The target is a response regulatory domain-containing protein from Planctomycetia.

Target sequence: MIAYLSHDQVNRTLVRRMARRLGLDLVVLSLKEADQAVAADLLVLDLDSLPSDTRSKLFLRVGNGELRSGVAVHSYHLTSSEARTLQVAGVRVTRRLTAAVFVVRKLAVA

Starting antibody Fv, with heavy and light chains each numbered sequentially: VH: EVKLVESGGDLVKPGGSLKLSCAASGFTDDYYIDSWVRQTPDKRLEWVATIDHEGEEIYYPDSVKGRFTISRDNAKNTLYLQIDSLKSEDTAIYFCARYDADDSKVYWGQGTSVTVSS VL: DIVMTQSPATLSVTPGDRVSLSCRASQTIDNKLHWYQQKSHESPRLLIKFASLLMSGIPSRFSGSGSGSDFTLSINSVEPEDVGVYYCQNTKNMQFTFGGGTKLEIK

The predicted pose of the binder on its target:
């Protein structure tokens, strides 16, 4: 299962359209469904949309390798330290939303 | 080189109708959501309509529901706003605005002026 | 609809002052609050997204804080070019409503 997790309804709407156009079997999830998202095989995470407490907790889980598998983080606002932490953890970091979805799509095919 | 250009603003009488257009050019993706936002003479910004690229998600504030209709023609890269039953309160500069999720930016046109006067 | 209320309506300051602009939502909107600046004869410019995330190219003297229903835009040392009107905007429930604006002017 490929999941996209975002607290931003605008971005969720746009990602649903991307998935339909690409024929990608991707589940778009809100923060209420975070448990389903973190259980996914592949996760695209809209980190900027998350409330501060949730962002911090989920960043630590992702950065510590506590999630099962392939994570791509979409963010315009990572510090250099945060970006390095994610890179060390093997997490793909992209600024563009489309790039984050294409990275996960590429990983799903491989 | 991205550009949004509004047109169709006019002087109209109360009870009349008007159709505004917003021509888009230079955008390299279609992962955006479009809105009409008006600025009244007292400089307040008022959101009046939103539409996604496919026309499947359309939203209005309660104050304009039933009078305003947003639409788009993707073959022409053009956004429309139909304004019916015009009121003096509709006097404003009408902007189109595009939120492009891929670069996280909001783009604005220059606005088109609508004046409702007897 | 979610109503956004800004205060004060006008703020007159001296360059170098630290200022705070208030925005309140009629119901909780979590972090779905954004700040715009509009200078004279210009289109609005997005400063801050999701309450606290500073947009690229915006000076670091700008910051945003708050969540739920109470939000603040801060400028830690006002410069003359900061003159303009500042608007908060909600995006919760796809209701893109703006506050009434705060006009920032230099004494």
């Amino acid at each position: 299962m490929i999941a996209y997790l975002s607290h931003d309804q605008v971005n969720r709407t746009l990602v649903r359209r991307m998935a339909r156009r690409l024929g990608l079997d991707l589940v778009v999830l809100s923060l209420k469904e975070a448990d389903q998202a973190v259980a996914a095989d592949l996760l695209v995470l809209d980190l900027d949309s998350l409330p501060s407490d949730t962002r911090s907790k989920l960043f630590l889980r992702v950065g510590n390798g506590e999630l099962r598998s392939g994570v791509a983080v979409h963010s315009y606002h990572l510090t250099s330290s945060e970006a390095r932490t994610l890179q060390v953890a093997g997490v793909r970091v992209t600024r563009r939303l489309t790039a984050a979805v294409f990275v996960v799509r590429k990983l799903a095919v491989a | 080189e991205v550009k949004l250009v509004e047109s169709g603003g006019d002087l109209v009488k109360p009870g009349g109708s008007l159709k505004l257009s917003c021509a888009a050019s230079g955008f390299t993706d279609d992962y955006y959501i479009d809105s009409w936002v008006r600025q009244t003479p007292d400089k307040r910004l008022e959101w009046v309509a939103t539409i996604d690229h496919e026309g499947e998600e359309i939203y209005y504030p309660d104050s304009v529901k039933g009078r305003f209709t947003i639409s788009r023609d993707n073959a022409k890269n053009t956004l429309y706003l139909q304004i019916d039953s015009l009121k003096s309160e509709d006097t404003a500069i009408y902007f189109c605005a595009r939120y492009d999720a891929d670069d996280s930016k909001v783009y604005w046109g220059q606005g088109t002026s609508v004046t409702v006067s007897s | 609809d979610i109503v956004m209320t800004q205060s004060p309506a006008t703020l007159s300051v001296t360059p170098g002052d630290r200022v705070s602009l208030s925005c309140r939502a009629s119901q909780t909107i979590d972090n779905k609050l954004h700040w715009y600046q509009q200078k004279s004869h210009e289109s609005p410019r997005l400063l801050i997204k999701f309450a606290s995330l500073l947009m690229s190219g915006i000076p670091s003297r700008f910051s945003g804080s708050g969540s739920g229903s109470d939000f603040t835009l801060s400028i830690n040392s006002v410069e003359p070019e900061d003159v303009g009107v500042y608007y908060c905007q909600n995006t919760k429930n796809m209701q893109f409503t703006f506050g009434g604006g705060t006009k920032l002017e230099i004494k």

The structures here are computed rather than measured, so every effect on binding is a prediction.

What happens if the starting antibody takes light K32Y and light L53Q? Light Lys32 rests on target His7 and hydrogen bonds to its backbone, while light Leu53 lies against target Asp48 and His77. By the model, this mutant is far less likely to bind. It cannot be placed on the target with confidence, so there are no new contacts to read and neither replacement can be singled out. The starting antibody remains the best design so far.

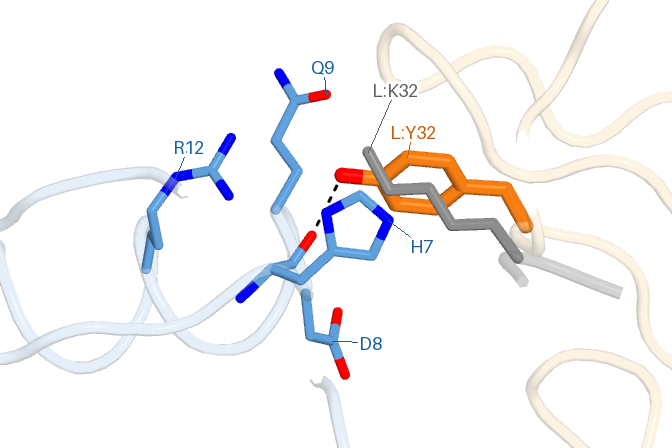
Light K32Y near target His7, Asp8, Gln9 and Arg12, with the old side chain gray, the new one orange and target residues blue. The close-ups each come from a single predicted structure, whose polar contacts are dashed; only those that persist from model to model count as bonds in the text.

How do heavy H53D and heavy S104D fare, given that heavy His53 leans on target Arg17 and heavy Ser104 on target Tyr76? The pair is computed to be favorable, and both carry forward in the best design so far. Heavy Asp53 forms salt bridges with target Arg17 and Arg21, and heavy Asp104 stays against Tyr76. Nearby, heavy Glu54 gains a salt bridge to target Arg20, although the heavy CDR3 loop loses hydrogen bonds to target Asn11 and Tyr76. Acidic side chains plausibly suit this arginine-rich helix, but either replacement could account for the gain.

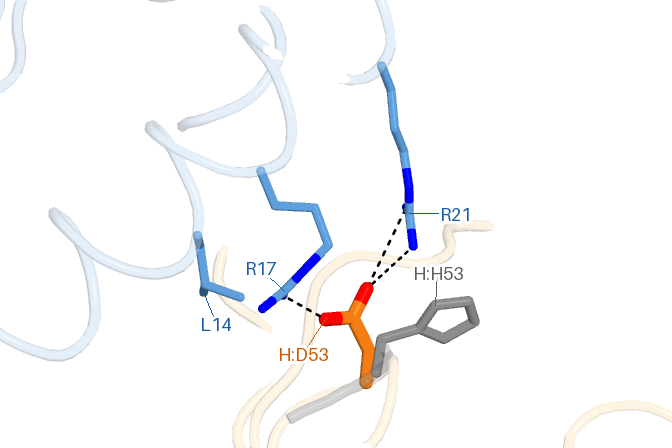
Heavy H53D beside target Leu14, Arg17 and Arg21.

What comes of combining heavy D29S, heavy Y31F and light L54S? Heavy Asp29 has no lasting target contact, heavy Tyr31 touches target Met18, Arg21 and Thr98, and light Leu54 grazes target His77. The calculation favors this mutant, which becomes the best design so far with all three replacements. Heavy Phe31 nestles among target Leu14, Met18, Leu97, Thr98 and Val101, while the two serines only brush the target. Without its hydroxyl, the ring probably settles more easily into this largely hydrophobic patch, though the credit cannot be divided among the three.

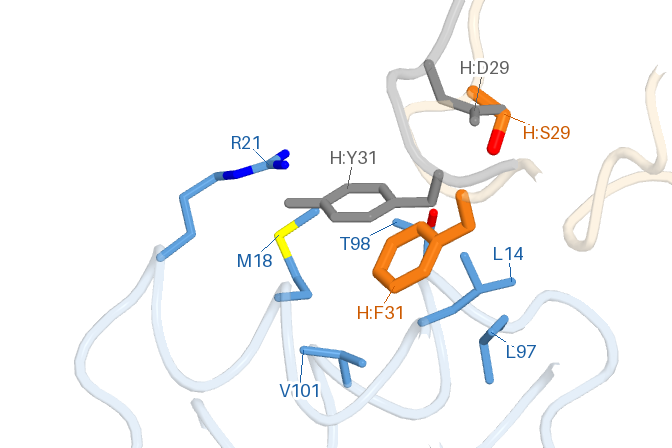
Heavy Y31F and D29S with target Leu14, Met18, Arg21, Leu97, Thr98 and Val101.

What about heavy Y32W with light N31L? Heavy Tyr32 skims target Leu14, and light Asn31 hydrogen bonds to the backbone of target Ser49 while resting on Pro51. The combination is predicted to be very harmful and is dropped. The tryptophan still only skims Leu14, and the leucine keeps Pro51 but has no polar side chain for the hydrogen bond. Other polar links to target Arg96, His77 and His7 also disappear. The missing asparagine bond is one likely cost, and the bulkier tryptophan may be another.

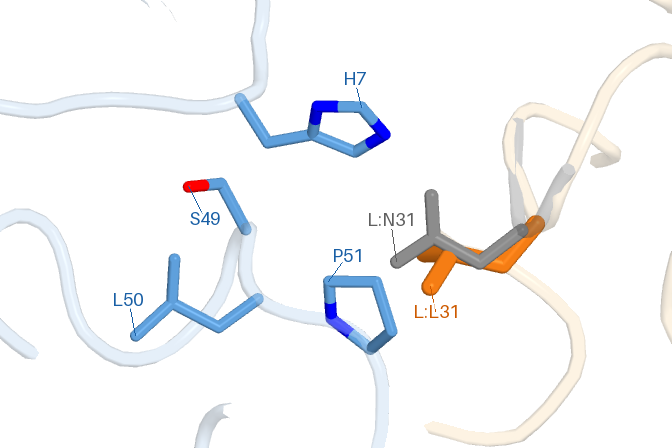
Light N31L next to target His7, Ser49, Leu50 and Pro51.

Heavy Ala101 touches target Leu97 and makes a backbone hydrogen bond to target Tyr76, so what does heavy A101V do? The mutant is inferior by the score, and alanine stays. Valine keeps both contacts and adds target Leu14, but heavy Phe31 loses its hold on target Leu14, Leu97 and Val101. The two side chains seem to share one hydrophobic patch, where enlarging one may displace the other.

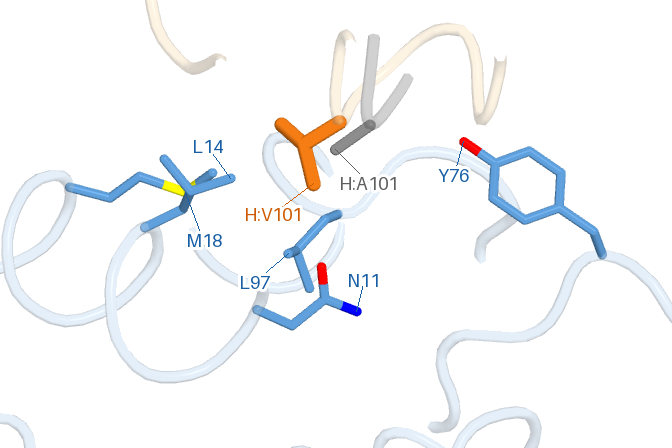
Heavy A101V among target Asn11, Leu14, Met18, Tyr76 and Leu97.

In the best design so far, heavy Asp104 lies on target Tyr76 and hydrogen bonds to target His77. What follows from heavy D104G? The calculation disfavors it, and it is not kept. Glycine loses the hydrogen bond and hardly reaches Tyr76, and heavy Phe31 again slips from part of its patch. The aspartate probably helps hold the CDR3 loop in place, whereas glycine offers no side chain and more flexibility.

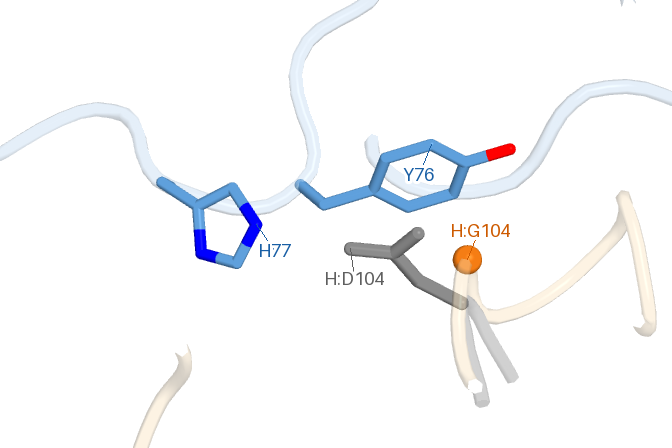
Heavy D104G opposite target Tyr76 and His77.

How does the antibody respond to heavy F31Y and heavy D104S, which restore two starting residues? Heavy Phe31 sits in the patch around target Met18 and Leu97, and heavy Asp104 engages target Tyr76 and His77. This mutant is much less likely to bind, by the model, and is set aside. Tyrosine shifts toward target Arg17 and Arg21, leaving Leu14, Leu97 and Val101, perhaps because its hydroxyl prefers polar surroundings. Serine keeps Tyr76 but not the bond to His77. The result supports phenylalanine and aspartate as a pair without separating their contributions.

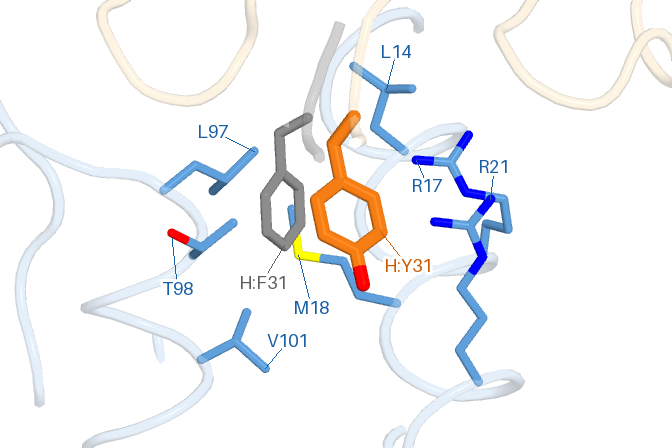
Heavy F31Y with target Leu14, Arg17, Met18, Arg21, Leu97, Thr98 and Val101.

What is the effect of heavy E54L plus heavy D103N? Heavy Glu54 forms salt bridges with target Arg17 and Arg21, while heavy Asp103 has no persistent contact. Together they are computed to be unfavorable, and neither is retained. Leucine still touches Arg17 but cannot pair with its charge, and heavy Asp53 loses its own bridge to Arg21. The asparagine gains a backbone hydrogen bond to target Tyr76, which apparently does not make up for the weakened charge pairing.

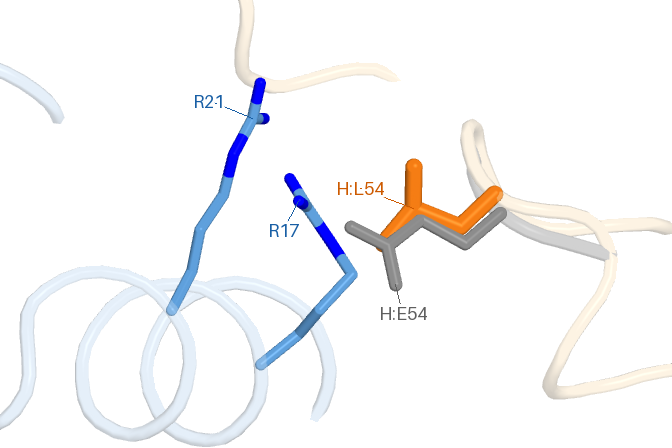
Heavy E54L facing target Arg17 and Arg21.

Heavy Asp52 shows no steady contact with the target at this stage, so how does heavy D52G turn out? It is predicted to be very harmful, and the aspartate stays. Glycine makes no contact either, and the contacts do not explain the result. The aspartate may shape the heavy CDR2 loop or add to the negative charge near target Arg17.

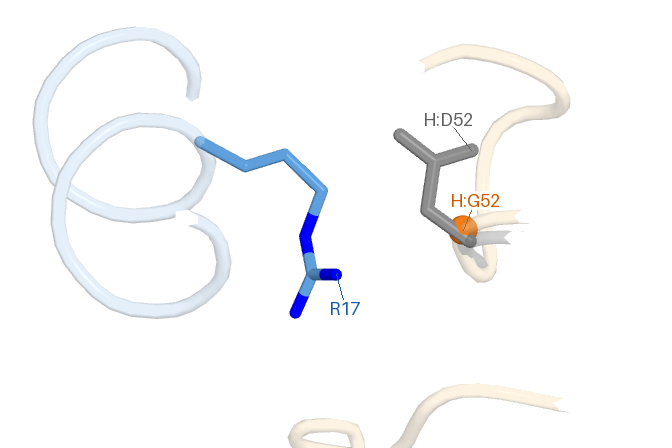
Heavy D52G near target Arg17.

What happens with heavy F31L, heavy D102N and light S54F together? Heavy Phe31 occupies the hydrophobic patch, and light Ser54 just reaches target His77. Heavy Asp102 forms a salt bridge with target Arg96 and hydrogen bonds to the backbone of target Leu97 and to Thr98. By the score the mutant is inferior, so it is discarded. Leucine keeps most of the patch but misses target Val101, and asparagine holds only Thr98. Light Phe54 gains a backbone hydrogen bond to His77. The smaller hydrophobic side chain and the missing charge are both plausible costs.

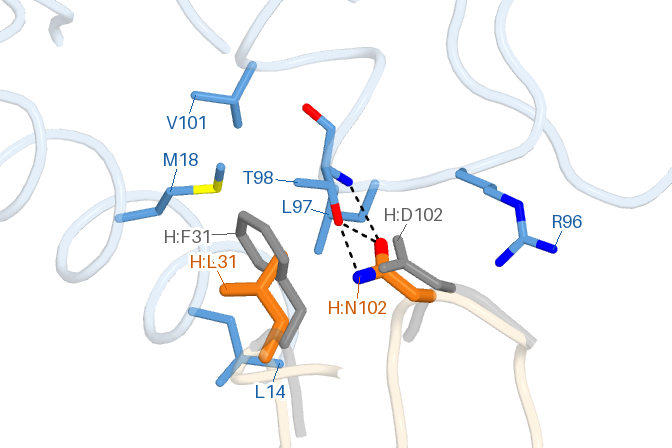
Heavy F31L and D102N with target Leu14, Met18, Arg96, Leu97, Thr98 and Val101.

Where do heavy D30H, heavy D52N and light F50I lead? Heavy Asp30 grazes target Met18 and Arg21, heavy Asp52 lacks a steady contact, and light Phe50 lies across target Asp8, Asp48 and Ser49. The calculation strongly disfavors the trio, and none is adopted. The model finds no reliable way to seat this mutant. Removing two negative charges near the arginines could matter, as could losing the broad aromatic ring, but the causes cannot be separated.

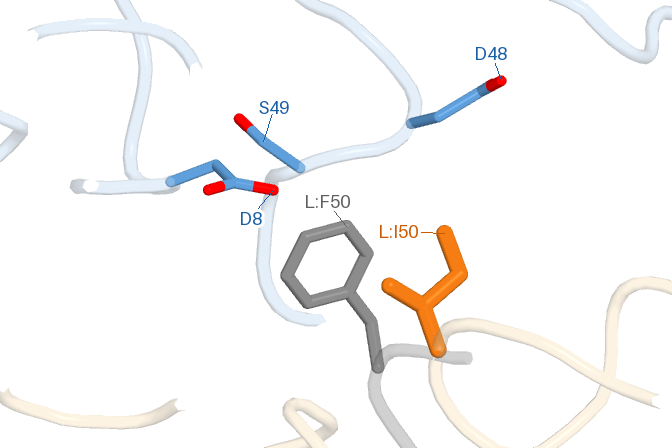
Light F50I beside target Asp8, Asp48 and Ser49.

Light Lys32 rests on target His7 and hydrogen bonds to its backbone, so what does light K32L do? The mutant is more likely to bind, by the model, and becomes the best design so far. Leucine gives up the hydrogen bond but stays against His7, and light Asp30 now presses on that histidine too. A compact, uncharged side chain may fit here without the cost of partly burying a lysine's charge. Tyrosine was tried only alongside light L53Q, so its own effect remains unknown.

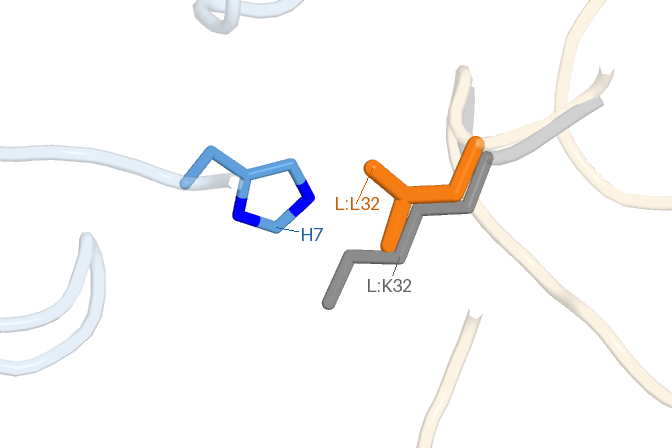
Light K32L against target His7.

What about heavy D53G, where the aspartate forms salt bridges with target Arg17 and Arg21? It is predicted to be harmless, with about the same standing, and the best design so far keeps its aspartate. Glycine loses those contacts, while heavy Asp30 picks up target Met18. Neighboring acidic residues may be enough to satisfy the arginines. This suggests that the earlier gain owed more to heavy Asp104, or to removing the histidine, than to these bridges.

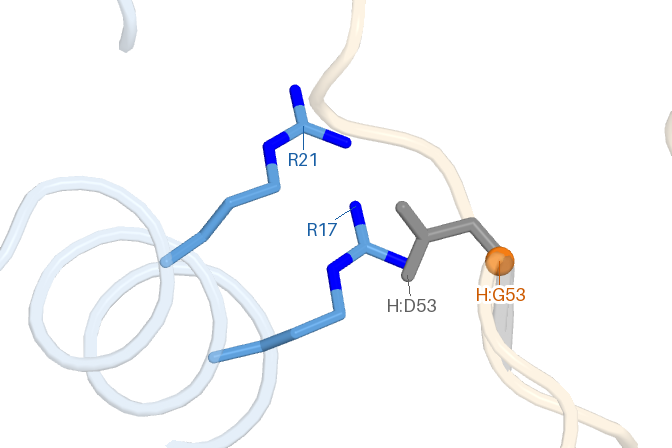
Heavy D53G near target Arg17 and Arg21.

Light Ser56 only brushes target His77, so how does light S56W fare? It is computed to be roughly neutral and is not carried forward. Tryptophan makes no more of His77 than serine does. The position probably lies at the rim of the interface, where extra bulk finds little to touch.

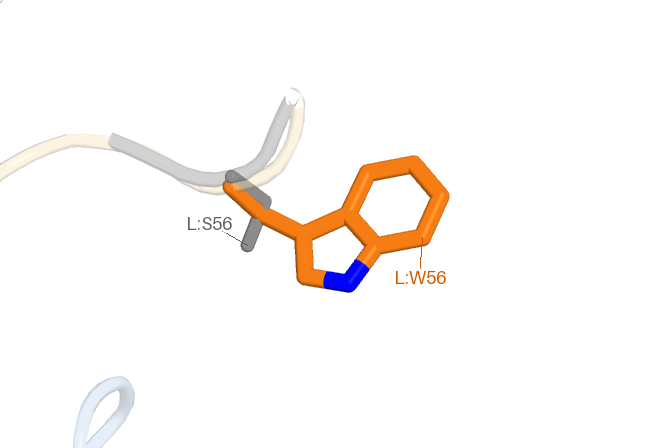
Light S56W, with no target residue close enough to be drawn.

What results from heavy Y99V with heavy A101D? Heavy Tyr99 rests on target Val10, and heavy Ala101 meets target Leu97 and hydrogen bonds through its backbone to Tyr76. The calculation disfavors the pair, and both are left behind. Valine only grazes target Val10 and Leu14. Aspartate trades the alanine's contacts for a hydrogen bond to target Thr98, and heavy Phe31 shifts toward target Arg21. A charge likely sits poorly beside the hydrophobic patch, and the lost ring may add to the cost.

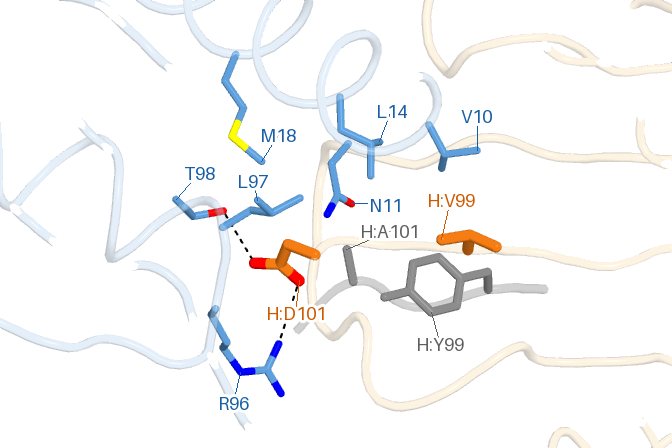
Heavy A101D and Y99V with target Val10, Asn11, Leu14, Met18, Arg96, Leu97 and Thr98.

How do light S56G and light F96I work together, when light Ser56 skims target His77 and light Phe96 leans on target Val10? The mutant is far inferior by the score and is not kept. Neither new residue holds a contact with the target. Isoleucine seems too short to replace the ring against Val10, although glycine could also loosen the region around light position 56.

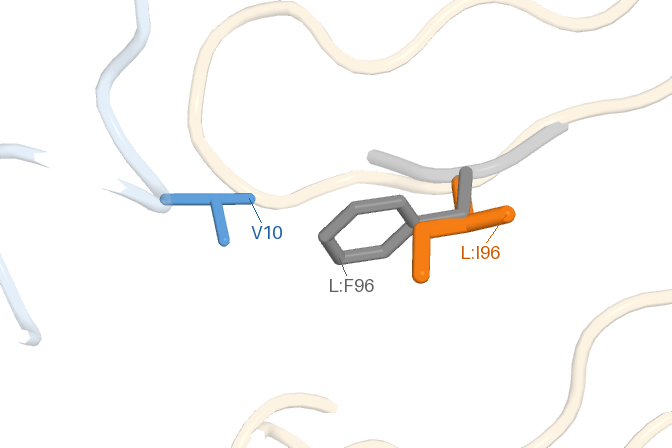
Light F96I near target Val10.

What do heavy A101I and light D30K bring? Heavy Ala101 contacts target Tyr76 and Leu97, while light Asp30 touches target His7 and hydrogen bonds to it. They are computed to be highly unfavorable, and both are dropped. Isoleucine reaches target Leu14 and Leu97 but loses the bond to Tyr76, and heavy Phe31 retreats from part of its patch. Lysine touches target His7 and Pro51 without a hydrogen bond. Crowding at heavy 101 would fit the valine result, but the charge reversal may contribute as well.

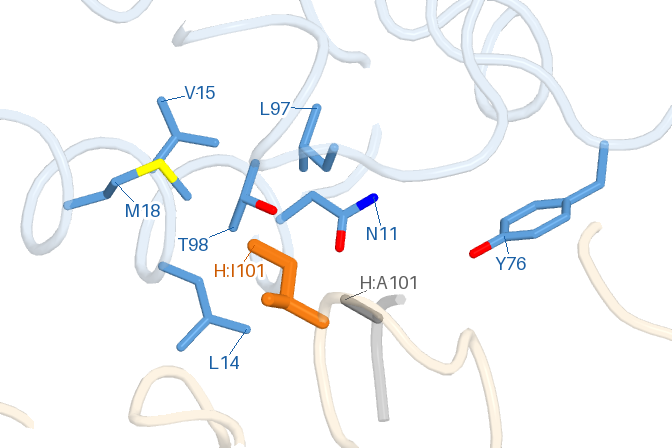
Heavy A101I among target Asn11, Leu14, Val15, Met18, Tyr76, Leu97 and Thr98.

What happens with light D30L, L53R and M55S? Light Asp30 hydrogen bonds to target His7, light Leu53 lies against target Asp48 and His77, and light Met55 also touches His77. By the model, this mutant is much less likely to bind, so the best design so far stands. Light Leu30 loses the hydrogen bond, and serine loses touch with His77. Arginine keeps His77 and bonds to the backbone of target Asp48 and Leu50, but comes close to target Arg55. Repulsion and lost contacts probably outweigh the new bonds. Heavy Phe31 also shifts, so its movement need not always signal local crowding.

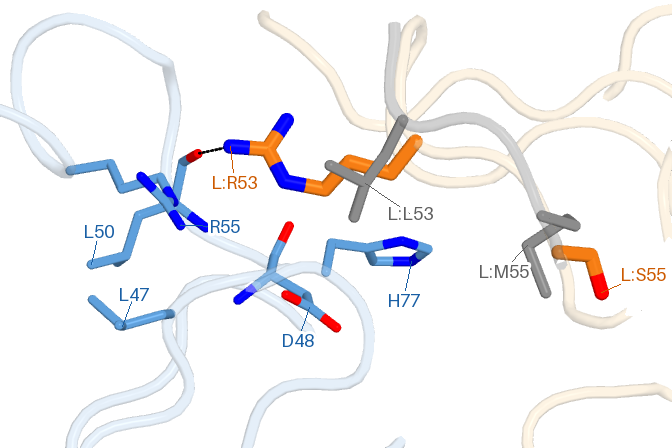
Light L53R and M55S with target Leu47, Asp48, Leu50, Arg55 and His77.

The overall best design carries heavy D29S, Y31F, H53D and S104D with light K32L and L54S. It has a confidently modeled interface and is far more likely to bind than the starting antibody, by the model.

Its sequence is: VH: EVKLVESGGDLVKPGGSLKLSCAASGFTSDFYIDSWVRQTPDKRLEWVATIDDEGEEIYYPDSVKGRFTISRDNAKNTLYLQIDSLKSEDTAIYFCARYDADDDKVYWGQGTSVTVSS VL: DIVMTQSPATLSVTPGDRVSLSCRASQTIDNLLHWYQQKSHESPRLLIKFASLSMSGIPSRFSGSGSGSDFTLSINSVEPEDVGVYYCQNTKNMQFTFGGGTKLEIK

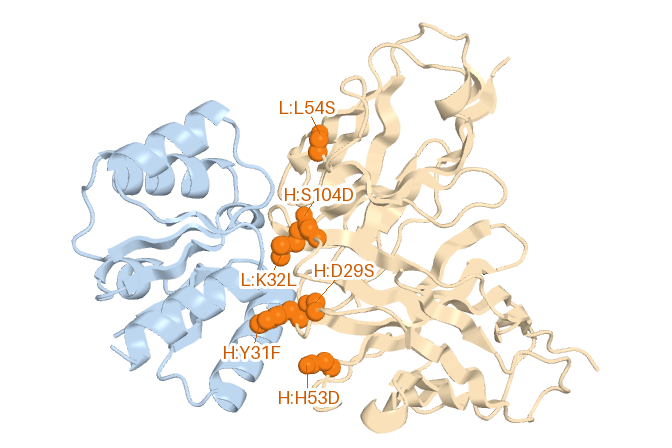
The whole final complex, with the target pale blue, the binder pale orange and side chains that differ from the start as orange spheres.

Against this target, the predictions favor phenylalanine at heavy 31 for the patch formed by target Leu14, Met18, Leu97, Thr98 and Val101, with a small alanine beside it at heavy 101. They favor an acidic heavy CDR2 facing target Arg17, Arg20 and Arg21. Heavy Asp52, which bridges to Arg17 in the final model, is especially worth keeping, along with heavy Glu54, while heavy Asp53 appears dispensable. Heavy Asp104 suits target Tyr76 and His77, and heavy Asp102 suits the stretch from target Arg96 to Thr98.

On the light chain, the predictions favor leucine at 32 against target His7. With less certainty, since these positions changed only in combination, they favor hydrogen-bonding residues at light 30 and 31, a ring at light 50, hydrophobic side chains at light 53 and 55 against target His77, and rings at light 96 and heavy 99 on target Val10. They argue against bulk or charge at heavy 101, glycine at heavy 52 or 104, and probably a positive charge near target Arg55.